# Mutating a nanobody against UPF0301 protein DIC24_06220

The starting design is a nanobody that sits on UPF0301 protein DIC24_06220, from Gammaproteobacteria, with its CDR2 loop laid across several target strands. All structures and binding effects here are predictions, and experiments might show otherwise.

Target: MSDQRANPPQSPASLRGHFLMATPVIGSGFFNRSLTYLCRHDEEGAMGIVVNHCLDVGLSDMLTHLDIEISSACPDTPILAGGPVATDHGFVLHRGEPNWEGSQPVTDEMSLTGSRDILCAIATGEGPKDYLVALGYAGWSAGQLEAEMAENSWLTVQADLDILFRSAAEDRLTAAGRQLGIDIDLLSTEAGHA

Starting nanobody: EVQLVESGGGVVQPGGSLRLSCAASGSRLSDYDLYWYRQAAGIERELIATIFFFGIISYVDSVKGRFTISRDNSENTMYLQMNSLRAEDTGLYYCAAEIYRASDGERYWGQGTLVTVSS

The predicted pose of the binder on its target:
Amino acid sequence: MSDQRANPPQSPASLRGHFLMATPVIGSGFFNRSLTYLCRHDEEGAMGIVVNHCLDVGLSDMLTHLDIEISSACPDTPILAGGPVATDHGFVLHRGEPNWEGSQPVTDEMSLTGSRDILCAIATGEGPKDYLVALGYAGWSAGQLEAEMAENSWLTVQADLDILFRSAAEDRLTAAGRQLGIDIDLLSTEAGHA
Amino acid sequence: EVQLVESGGGVVQPGGSLRLSCAASGSRLSDYDLYWYRQAAGIERELIATIFFFGIISYVDSVKGRFTISRDNSENTMYLQMNSLRAEDTGLYYCAAEIYRASDGERYWGQGTLVTVSS
């Protein structure tokens, strides 16, 4: 007698709504010293936004390039380099319900939106209270993130939304490390350090 | 490596409709960001619609409200429903698929399907 109906493979624990913190194993490239907020993580893959690397382009410049009218209420905030994929497309990671065109829920408190309507609302001061604007995103194919974690490329921690919305981009990685009791700047591949 | 074959192009009057299909083989379309491009004579290809693998959809302003991109994962096929067609919509329409690891730079293209909007 064979057990042709073997138990389904266990799904990996979802890291949706967590930070991925690049370790020194990722020594160069786009993800060097990156902090990524994961928006999706399931059996088909993962998707996230890098939240600690800024572009030289401000929000006002981006909106003008998109022919979106800007009111005096529009904040002038930096634009994040969100990932190496689709770098000509804007994404808004924000607190609140997914009530925008094509919005995707991430967690009970967070949504991801890539449509023009939220940008128009931000341009007139009618957007979500807490948001980050990024160009591009980071993606992982099925099984890829799990393999990279087995190789110690990433540390993970549930995202602290105050880090996302109340810290300067350049401080976010260090702040996330402290959620784990780690000084990320002291991690090293150098022999004899500890 | 995904292979893409477009179909559904043809001749249509202004104000008319067409539905383009992009059938995929070799890989699941759900693993890719998916695109429609068009190319009028003497002009570079223009991106007109995107469906990201995580479900977000984007259109260029000139087609918004008239064109609808969609995907049927069970048929491994992407569609472009084109309504209220205009003469400036005439061109060769390509589907494209991109794996979401940009370091590879792998974008796969169909051969194109011709749409002619006769005045």
């Amino acid at each position: 007698m064979s057990d042709q109906r073997a138990n389904p493979p266990q799904s990996p624990a979802s890291l949706r709504g967590h930070f991925l913190m690049a370790t020194p194993v990722i020594g160069s490239g786009f993800f060097n010293r990156s902090l990524t907020y994961l928006c999706r993580h399931d059996e088909e893959g993962a998707m996230g936004i890098v939240v600690n690397h800024c572009l030289d382009v401000g929000l006002s410049d981006m909106l003008t390039h998109l022919d979106i009218e800007i009111s005096s209420a529009c904040p002038d905030t930096p634009i994040l380099a969100g990932g190496p994929v689709a770098t000509d497309h804007g994404f808004v990671l924000h607190r609140g319900e997914p009530n925008w065109e094509g919005s995707q829920p991430v967690t009970d408190e967070m949504s991801l939106t890539g449509s023009r309507d939220i940008l128009c609302a931000i341009a007139t001061g009618e957007g979500p209270k807490d948001y980050l604007v990024a160009l591009g995103y980071a993606g992982w194919s099925a099984g890829q993130l799990e393999a990279e974690m087995a190789e110690n490329s990433w540390l993970t921690v549930q995202a602290d939304l105050d880090i996302l919305f109340r810290s300067a981009a350049e401080d976010r990685l260090t702040a996330a490390g402290r959620q784990l009791g780690i000084d990320i700047d002291l991690l090293s591949t150098e022999a004899g350090h500890a | 490596e995904v292979q893409l074959v477009e179909s559904g192009g043809g001749v249509v009057q202004p104000g008319g409709s067409l539905r383009l299909s992009c059938a995929a083989s070799g890989s699941r379309l759900s693993d890719y960001d998916l695109y429609w491009y068009r190319q009028a004579a003497g002009i570079e290809r223009e991106l007109i619609a995107t469906i990201f693998f995580f479900g977000i959809i984007s259109y260029v302003d000139s087609v918004k409200g008239r064109f609808t991109i969609s995907r049927d994962n069970s048929e491994n096929t992407m569609y472009l429903q084109m309504n209220s067609l205009r003469a400036e919509d005439t061109g060769l329409y390509y589907c494209a698929a991109e794996i979401y690891r940009a370091s590879d730079g792998e974008r796969y293209w169909g051969q194109g399907t011709l749409v002619t909007v006769s005045s």

Numbering is sequential along each chain, without an antibody scheme. In CDR2, F52, F53, F54 and I56 cover a largely hydrophobic patch around target M47, F91, L112 and Y137. Binder D33 and S58 hydrogen-bond to target Y137 and H89, respectively. In CDR3, Y100 lies along target Y137 and G139 to S141, while framework D61 forms a salt bridge with target R116. This is the first working design.

## Trial 1: G55T+I56T

Binder G55 grazes target Q104, and I56 rests against target F91, Q104 and L112 to G114. What happens when both become threonine?

The pair is predicted to weaken binding, so the working design stays. The variant cannot be placed reliably. A polar hydroxyl at 56 may suit the hydrophobic patch poorly, though either mutation could be responsible.

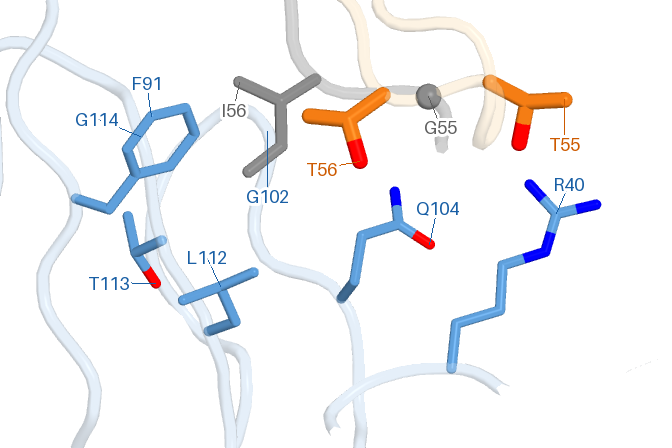
G55T+I56T is shown near target F91, Q104 and L112, with old side chains gray, new ones orange and target residues blue. Here and below, any dashes link polar atoms that lie close in one sampled model; the text follows the consensus of the predictions, so the two can differ.

## Trial 2: F54V+R101W

Binder F54 contacts target M47, F91, L112 and Y137, while R101 in CDR3 skims target V85, G139 and Q144. How do valine and tryptophan fare?

Together they are predicted to be harmful and are dropped. No dependable pose emerges. Valine probably covers less of the patch than a ring, but tryptophan's bulk may also contribute.

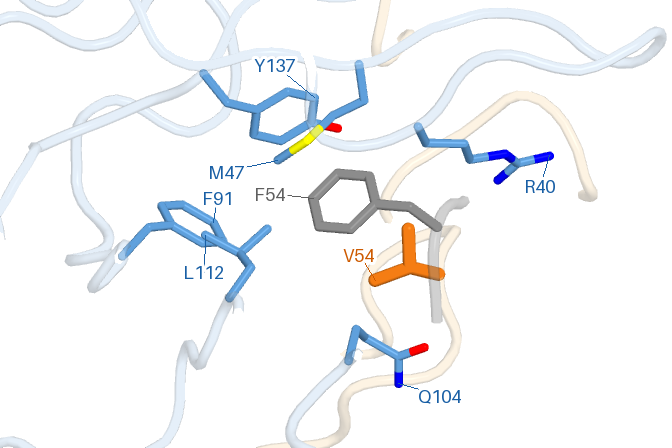
F54V is shown with target M47, F91, L112 and Y137.

## Trial 3: S58K

Binder S58 hydrogen-bonds to target H89. What does a long, positive lysine do here?

It is predicted to impair binding severely, so serine stays. The new contacts are uncertain, but lysine plausibly loses the hydrogen bond and crowds the histidine.

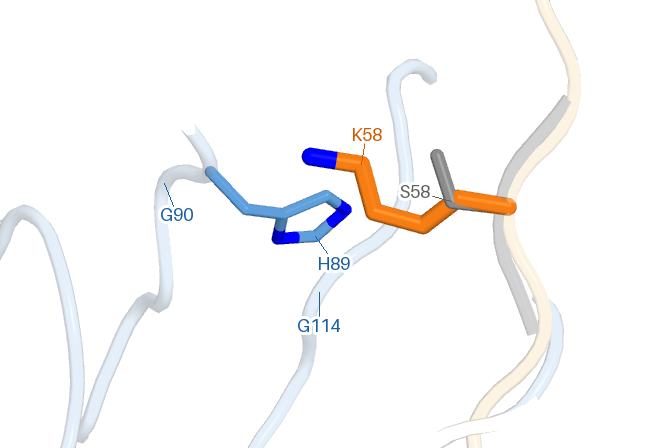
S58K is overlaid on the earlier pose beside target H89, G90 and G114.

## Trial 4: S58E

What if negative glutamate replaces the same serine beside target H89?

This too is predicted to be very damaging and is discarded, with no trustworthy placement. Since both charges fare badly, side-chain length or the cost of burying a charge is a likelier cause than its sign.

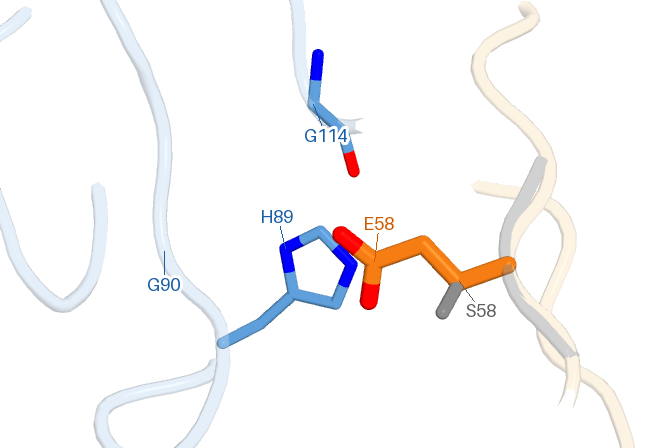
S58E is overlaid on the earlier pose beside target H89, G90 and G114.

## Trial 5: I56M+A102G

Binder I56 lies against target F91, Q104 and L112 to G114, and binder A102 meets target P84. What follows from methionine and glycine?

The pair is predicted to improve binding and enters the working design. M56 keeps its partners except G114, G102 only brushes target P84 and Q144, and binder F54 loses target L112. Flexible methionine may fit the strands better, but neither mutation is tested alone.

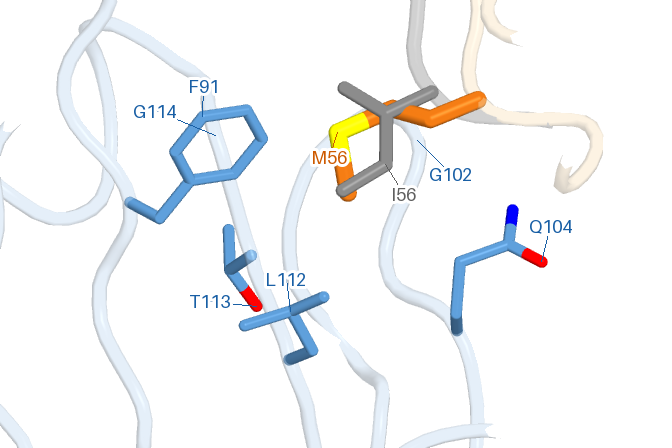
I56M is shown with target F91, Q104, L112 and T113.

## Trial 6: F52V

Binder F52 sits among the rings of target H89, F91 and Y137. How does the smaller valine compare?

Binding is predicted to weaken sharply, and F52 is retained. The variant has no clear pose. Valine is hydrophobic but probably too short to bridge these rings.

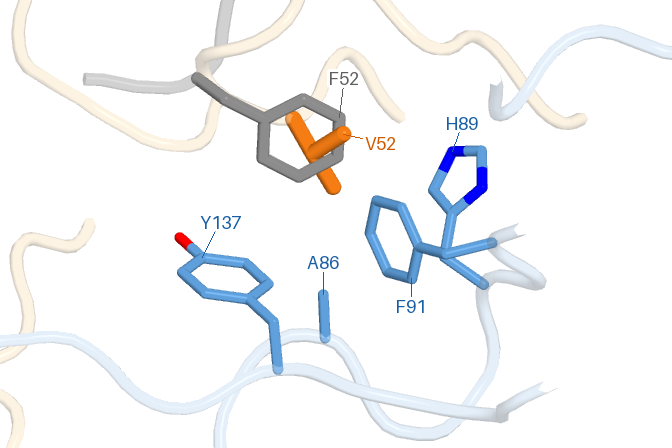
F52V is shown with target A86, H89, F91 and Y137.

## Trial 7: F53Y+M56F

Binder F53 touches target Y137 and G139, with a backbone hydrogen bond to target R40. Binder M56 meets target F91, Q104, L112 and T113. What do tyrosine and phenylalanine bring?

The combination is predicted to be highly harmful and is set aside. Its interface is unresolved. The added hydroxyl, the rigid ring at 56, or both may fit poorly.

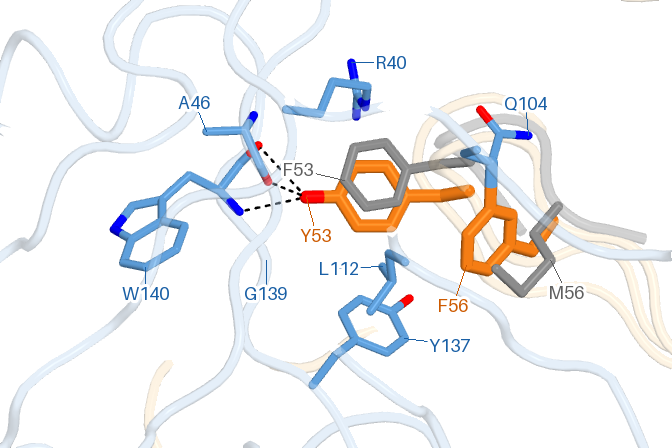
F53Y+M56F is shown with target R40, Q104, L112 and Y137.

## Trial 8: G55E

Binder G55 makes only glancing contact with target R40 and Q104. What is the effect of glutamate?

G55E is predicted to strengthen binding and is carried forward. E55 still only grazes those residues. Binder Y100 gains target G139 and S141 but loses V85, and binder F54 loses a backbone hydrogen bond to R40. Attraction to the positive R40 is possible, but the contacts do not clearly explain the gain.

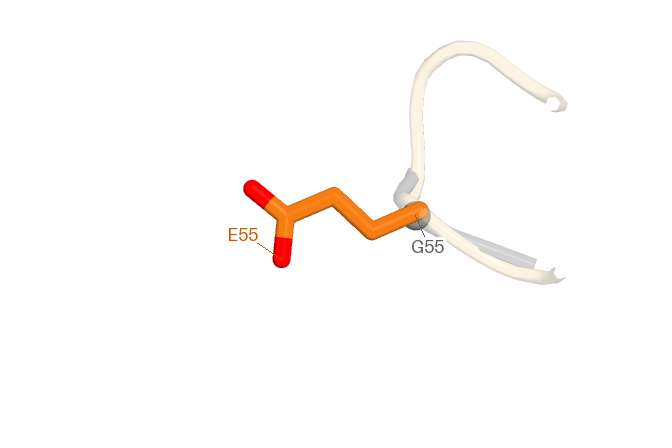
G55E is shown with no target residue near enough to draw.

## Trial 9: S103A

Binder S103, in CDR3, has no lasting target contact. Does removing its hydroxyl matter?

The mutation is predicted to be harmless, without benefit, so serine stays. A103 also lacks a steady partner, which probably explains the result, although binder Y100 shifts from target Y137, G139 and S141 to P84 and V85.

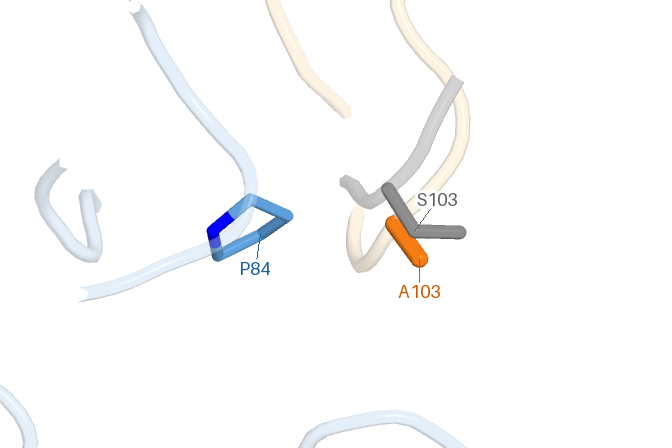
S103A is shown with target P84.

## Trial 10: F52Q

How does glutamine fare in place of binder F52, against target H89, F91 and Y137?

It is predicted to impair binding greatly and is not kept. No reliable arrangement is found. With valine also disfavored, this site seems to need a broad, nonpolar face.

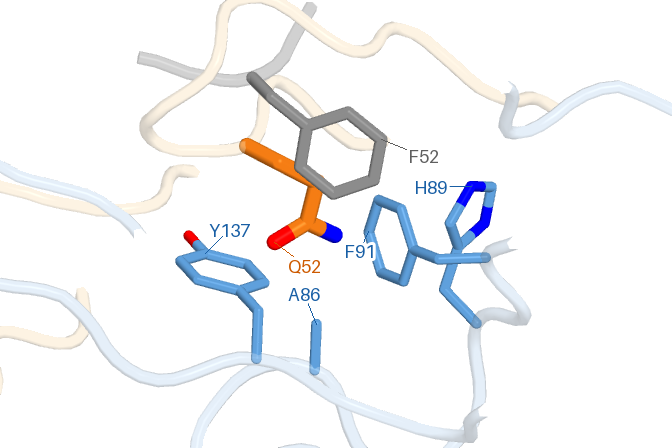
F52Q is shown with target A86, H89, F91 and Y137.

## Trial 11: G102F

Binder G102 just reaches target P84. What happens when it gains a large ring?

Phenylalanine is predicted to be tolerated, leaving the working design unchanged. F102 merely skims target V85, suggesting that this position has room but little to grip.

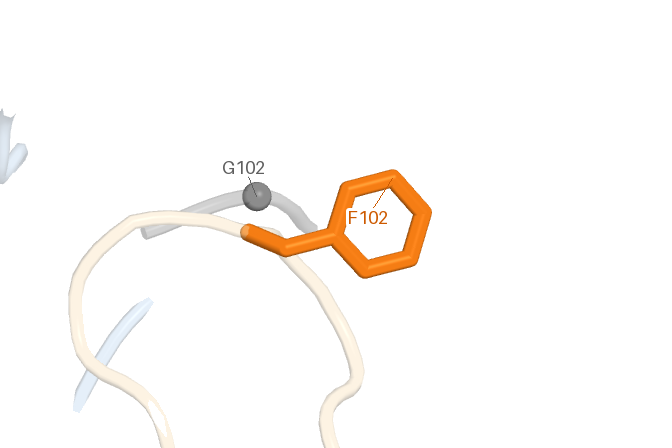
G102F is shown with no target residue near enough to draw.

## Trial 12: F54Y+S58K

Binder F54 now presses on target R40, M47, F91 and Y137, while S58 lightly contacts target H89 and G114. What do tyrosine and lysine do together?

They are predicted to be severely damaging and are dropped. The pose is uncertain. S58K was already very harmful alone, so this says little about tyrosine at 54.

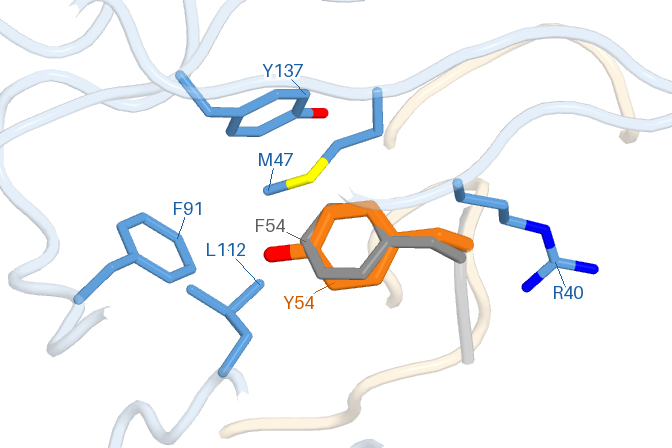
F54Y is shown with target R40, M47, F91 and Y137.

## Trial 13: D33E+F54L

Binder D33, in CDR1, hydrogen-bonds to target Y137, and F54 contacts target R40, M47, F91 and Y137. What comes of a longer acid and a leucine?

This pair is predicted to weaken binding greatly and is discarded. It cannot be positioned with confidence. Glutamate may misplace the hydrogen bond, or leucine may cover too little surface.

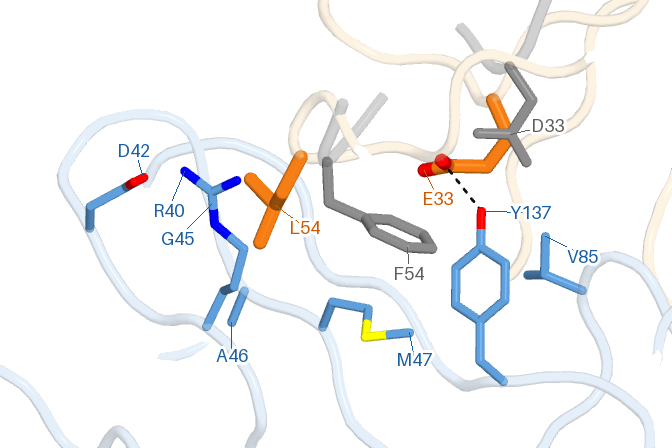
D33E+F54L is shown with target R40, M47, V85 and Y137.

## Trial 14: Y100D

Binder Y100 lies along target Y137, G139, W140 and S141. How does a short, charged aspartate compare?

The swap is predicted to be roughly neutral, and tyrosine stays. D100 only brushes target V85, so the ring apparently contributes less than its contacts suggest.

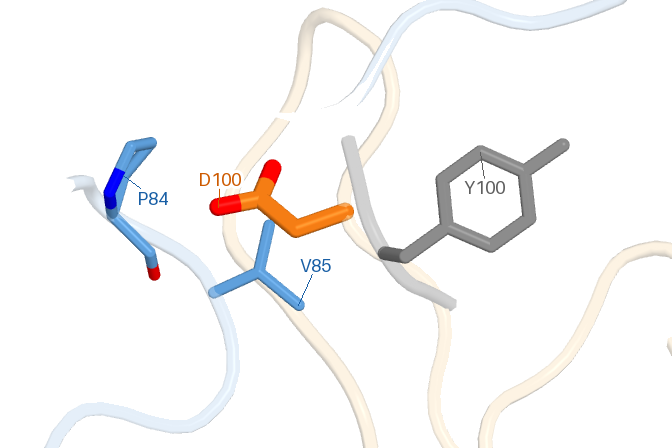
Y100D is shown near target P84 and V85, with the old binder overlaid on the new pose.

## Trial 15: F54I+G102Y

Binder F54 rests on target R40, M47, F91 and Y137, and binder G102 grazes target P84. What follows from isoleucine and tyrosine?

Binding is predicted to be heavily impaired, so neither is kept. No convincing pose results. Because position 102 tolerated phenylalanine, losing the ring at 54 is the likelier cause, though it is not isolated.

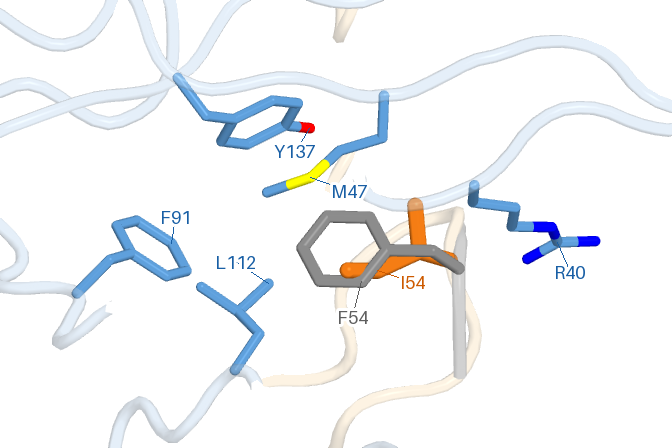
F54I is shown with target R40, M47, F91 and Y137.

## Trial 16: S58T+Y100E

Binder S58 skims target H89 and G114, while Y100 contacts target Y137 and G139 to S141. How do threonine and glutamate fare?

They are predicted to be tolerated, with no clear gain, and the working design stands. T58 settles against H89, while E100 just reaches target P84 and V85. Threonine probably fits because, like serine, it is small and uncharged.

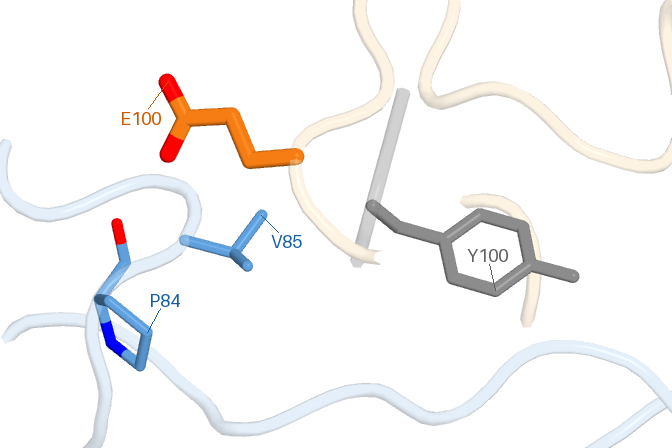
Y100E is shown near target P84 and V85, with the old binder overlaid on the new pose.

## Trial 17: D33Y+E55L

Binder D33 hydrogen-bonds to target Y137, and E55 brushes target R40 and Q104. What if tyrosine and leucine replace these acids?

The change is predicted to be very harmful and is rejected. Its contacts cannot be assigned. Tyrosine may crowd Y137, and leucine may undo the benefit of E55.

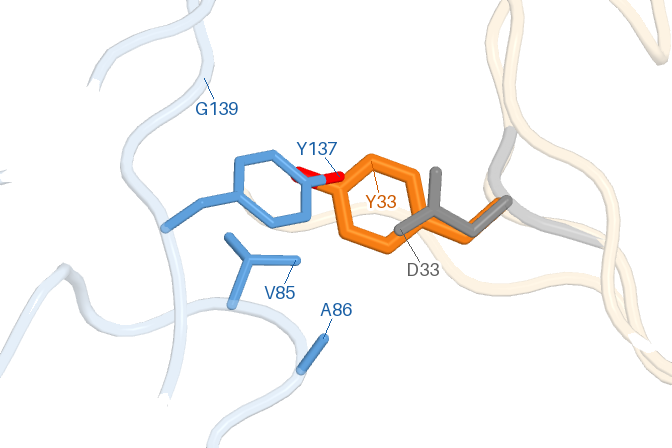
D33Y is overlaid on the earlier pose near target V85, A86, Y137 and G139.

## Trial 18: Y100I

Binder Y100 rests against target Y137, G139, W140 and S141. What does a branched, nonpolar isoleucine do?

Y100I is predicted to be advantageous and joins the working design. I100 touches those residues and target V85 only lightly. Binder E98 gains a hydrogen bond to the backbone of target A86, while binder D61 loses its salt bridge to target R116. Isoleucine may let CDR3 settle differently without bringing in a charge, as aspartate and glutamate did.

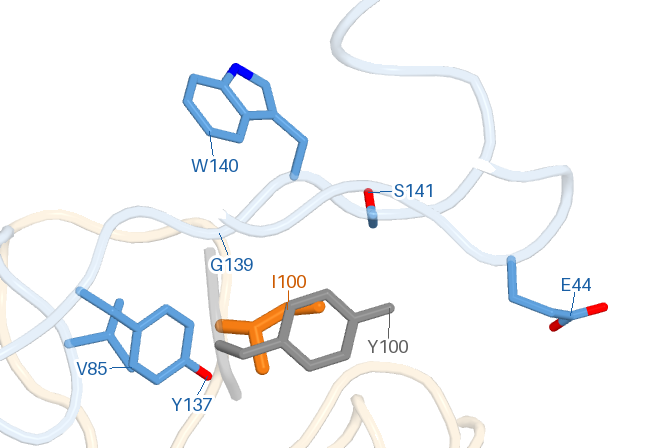
Y100I is shown with target V85, Y137, G139, W140 and S141.

## The design with G55E+I56M+Y100I+A102G

The best design overall is: EVQLVESGGGVVQPGGSLRLSCAASGSRLSDYDLYWYRQAAGIERELIATIFFFEMISYVDSVKGRFTISRDNSENTMYLQMNSLRAEDTGLYYCAAEIIRGSDGERYWGQGTLVTVSS

It is predicted to bind far better than the start, with a confidently modelled interface. At the edges, binder K64 forms a salt bridge with target E101, and binder R101 leans on target Q144.

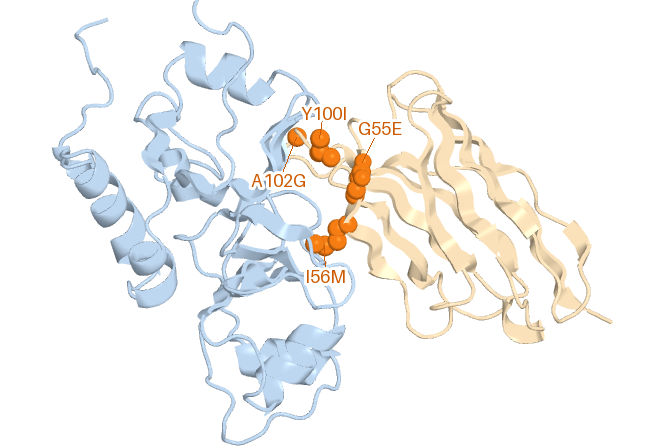
The final complex shows the target in pale blue, the binder in pale orange and the mutated side chains as orange spheres.

## What this target wants

The predictions favor a hydrophobic CDR2 over target M47, F91, L112 and Y137, with phenylalanines at binder positions 52, 53 and 54 and methionine at 56. The evidence is clearest at 52, since the others changed only in pairs. Binder D33, hydrogen-bonded to target Y137, also appears worth keeping, with the same caveat.

Around this core, they favor glutamate at 55, serine or threonine at 58, and isoleucine at 100, while 102 and 103 look permissive. They argue against long, charged residues at 58, removing the ring at 52, and probably removing the ring at 54.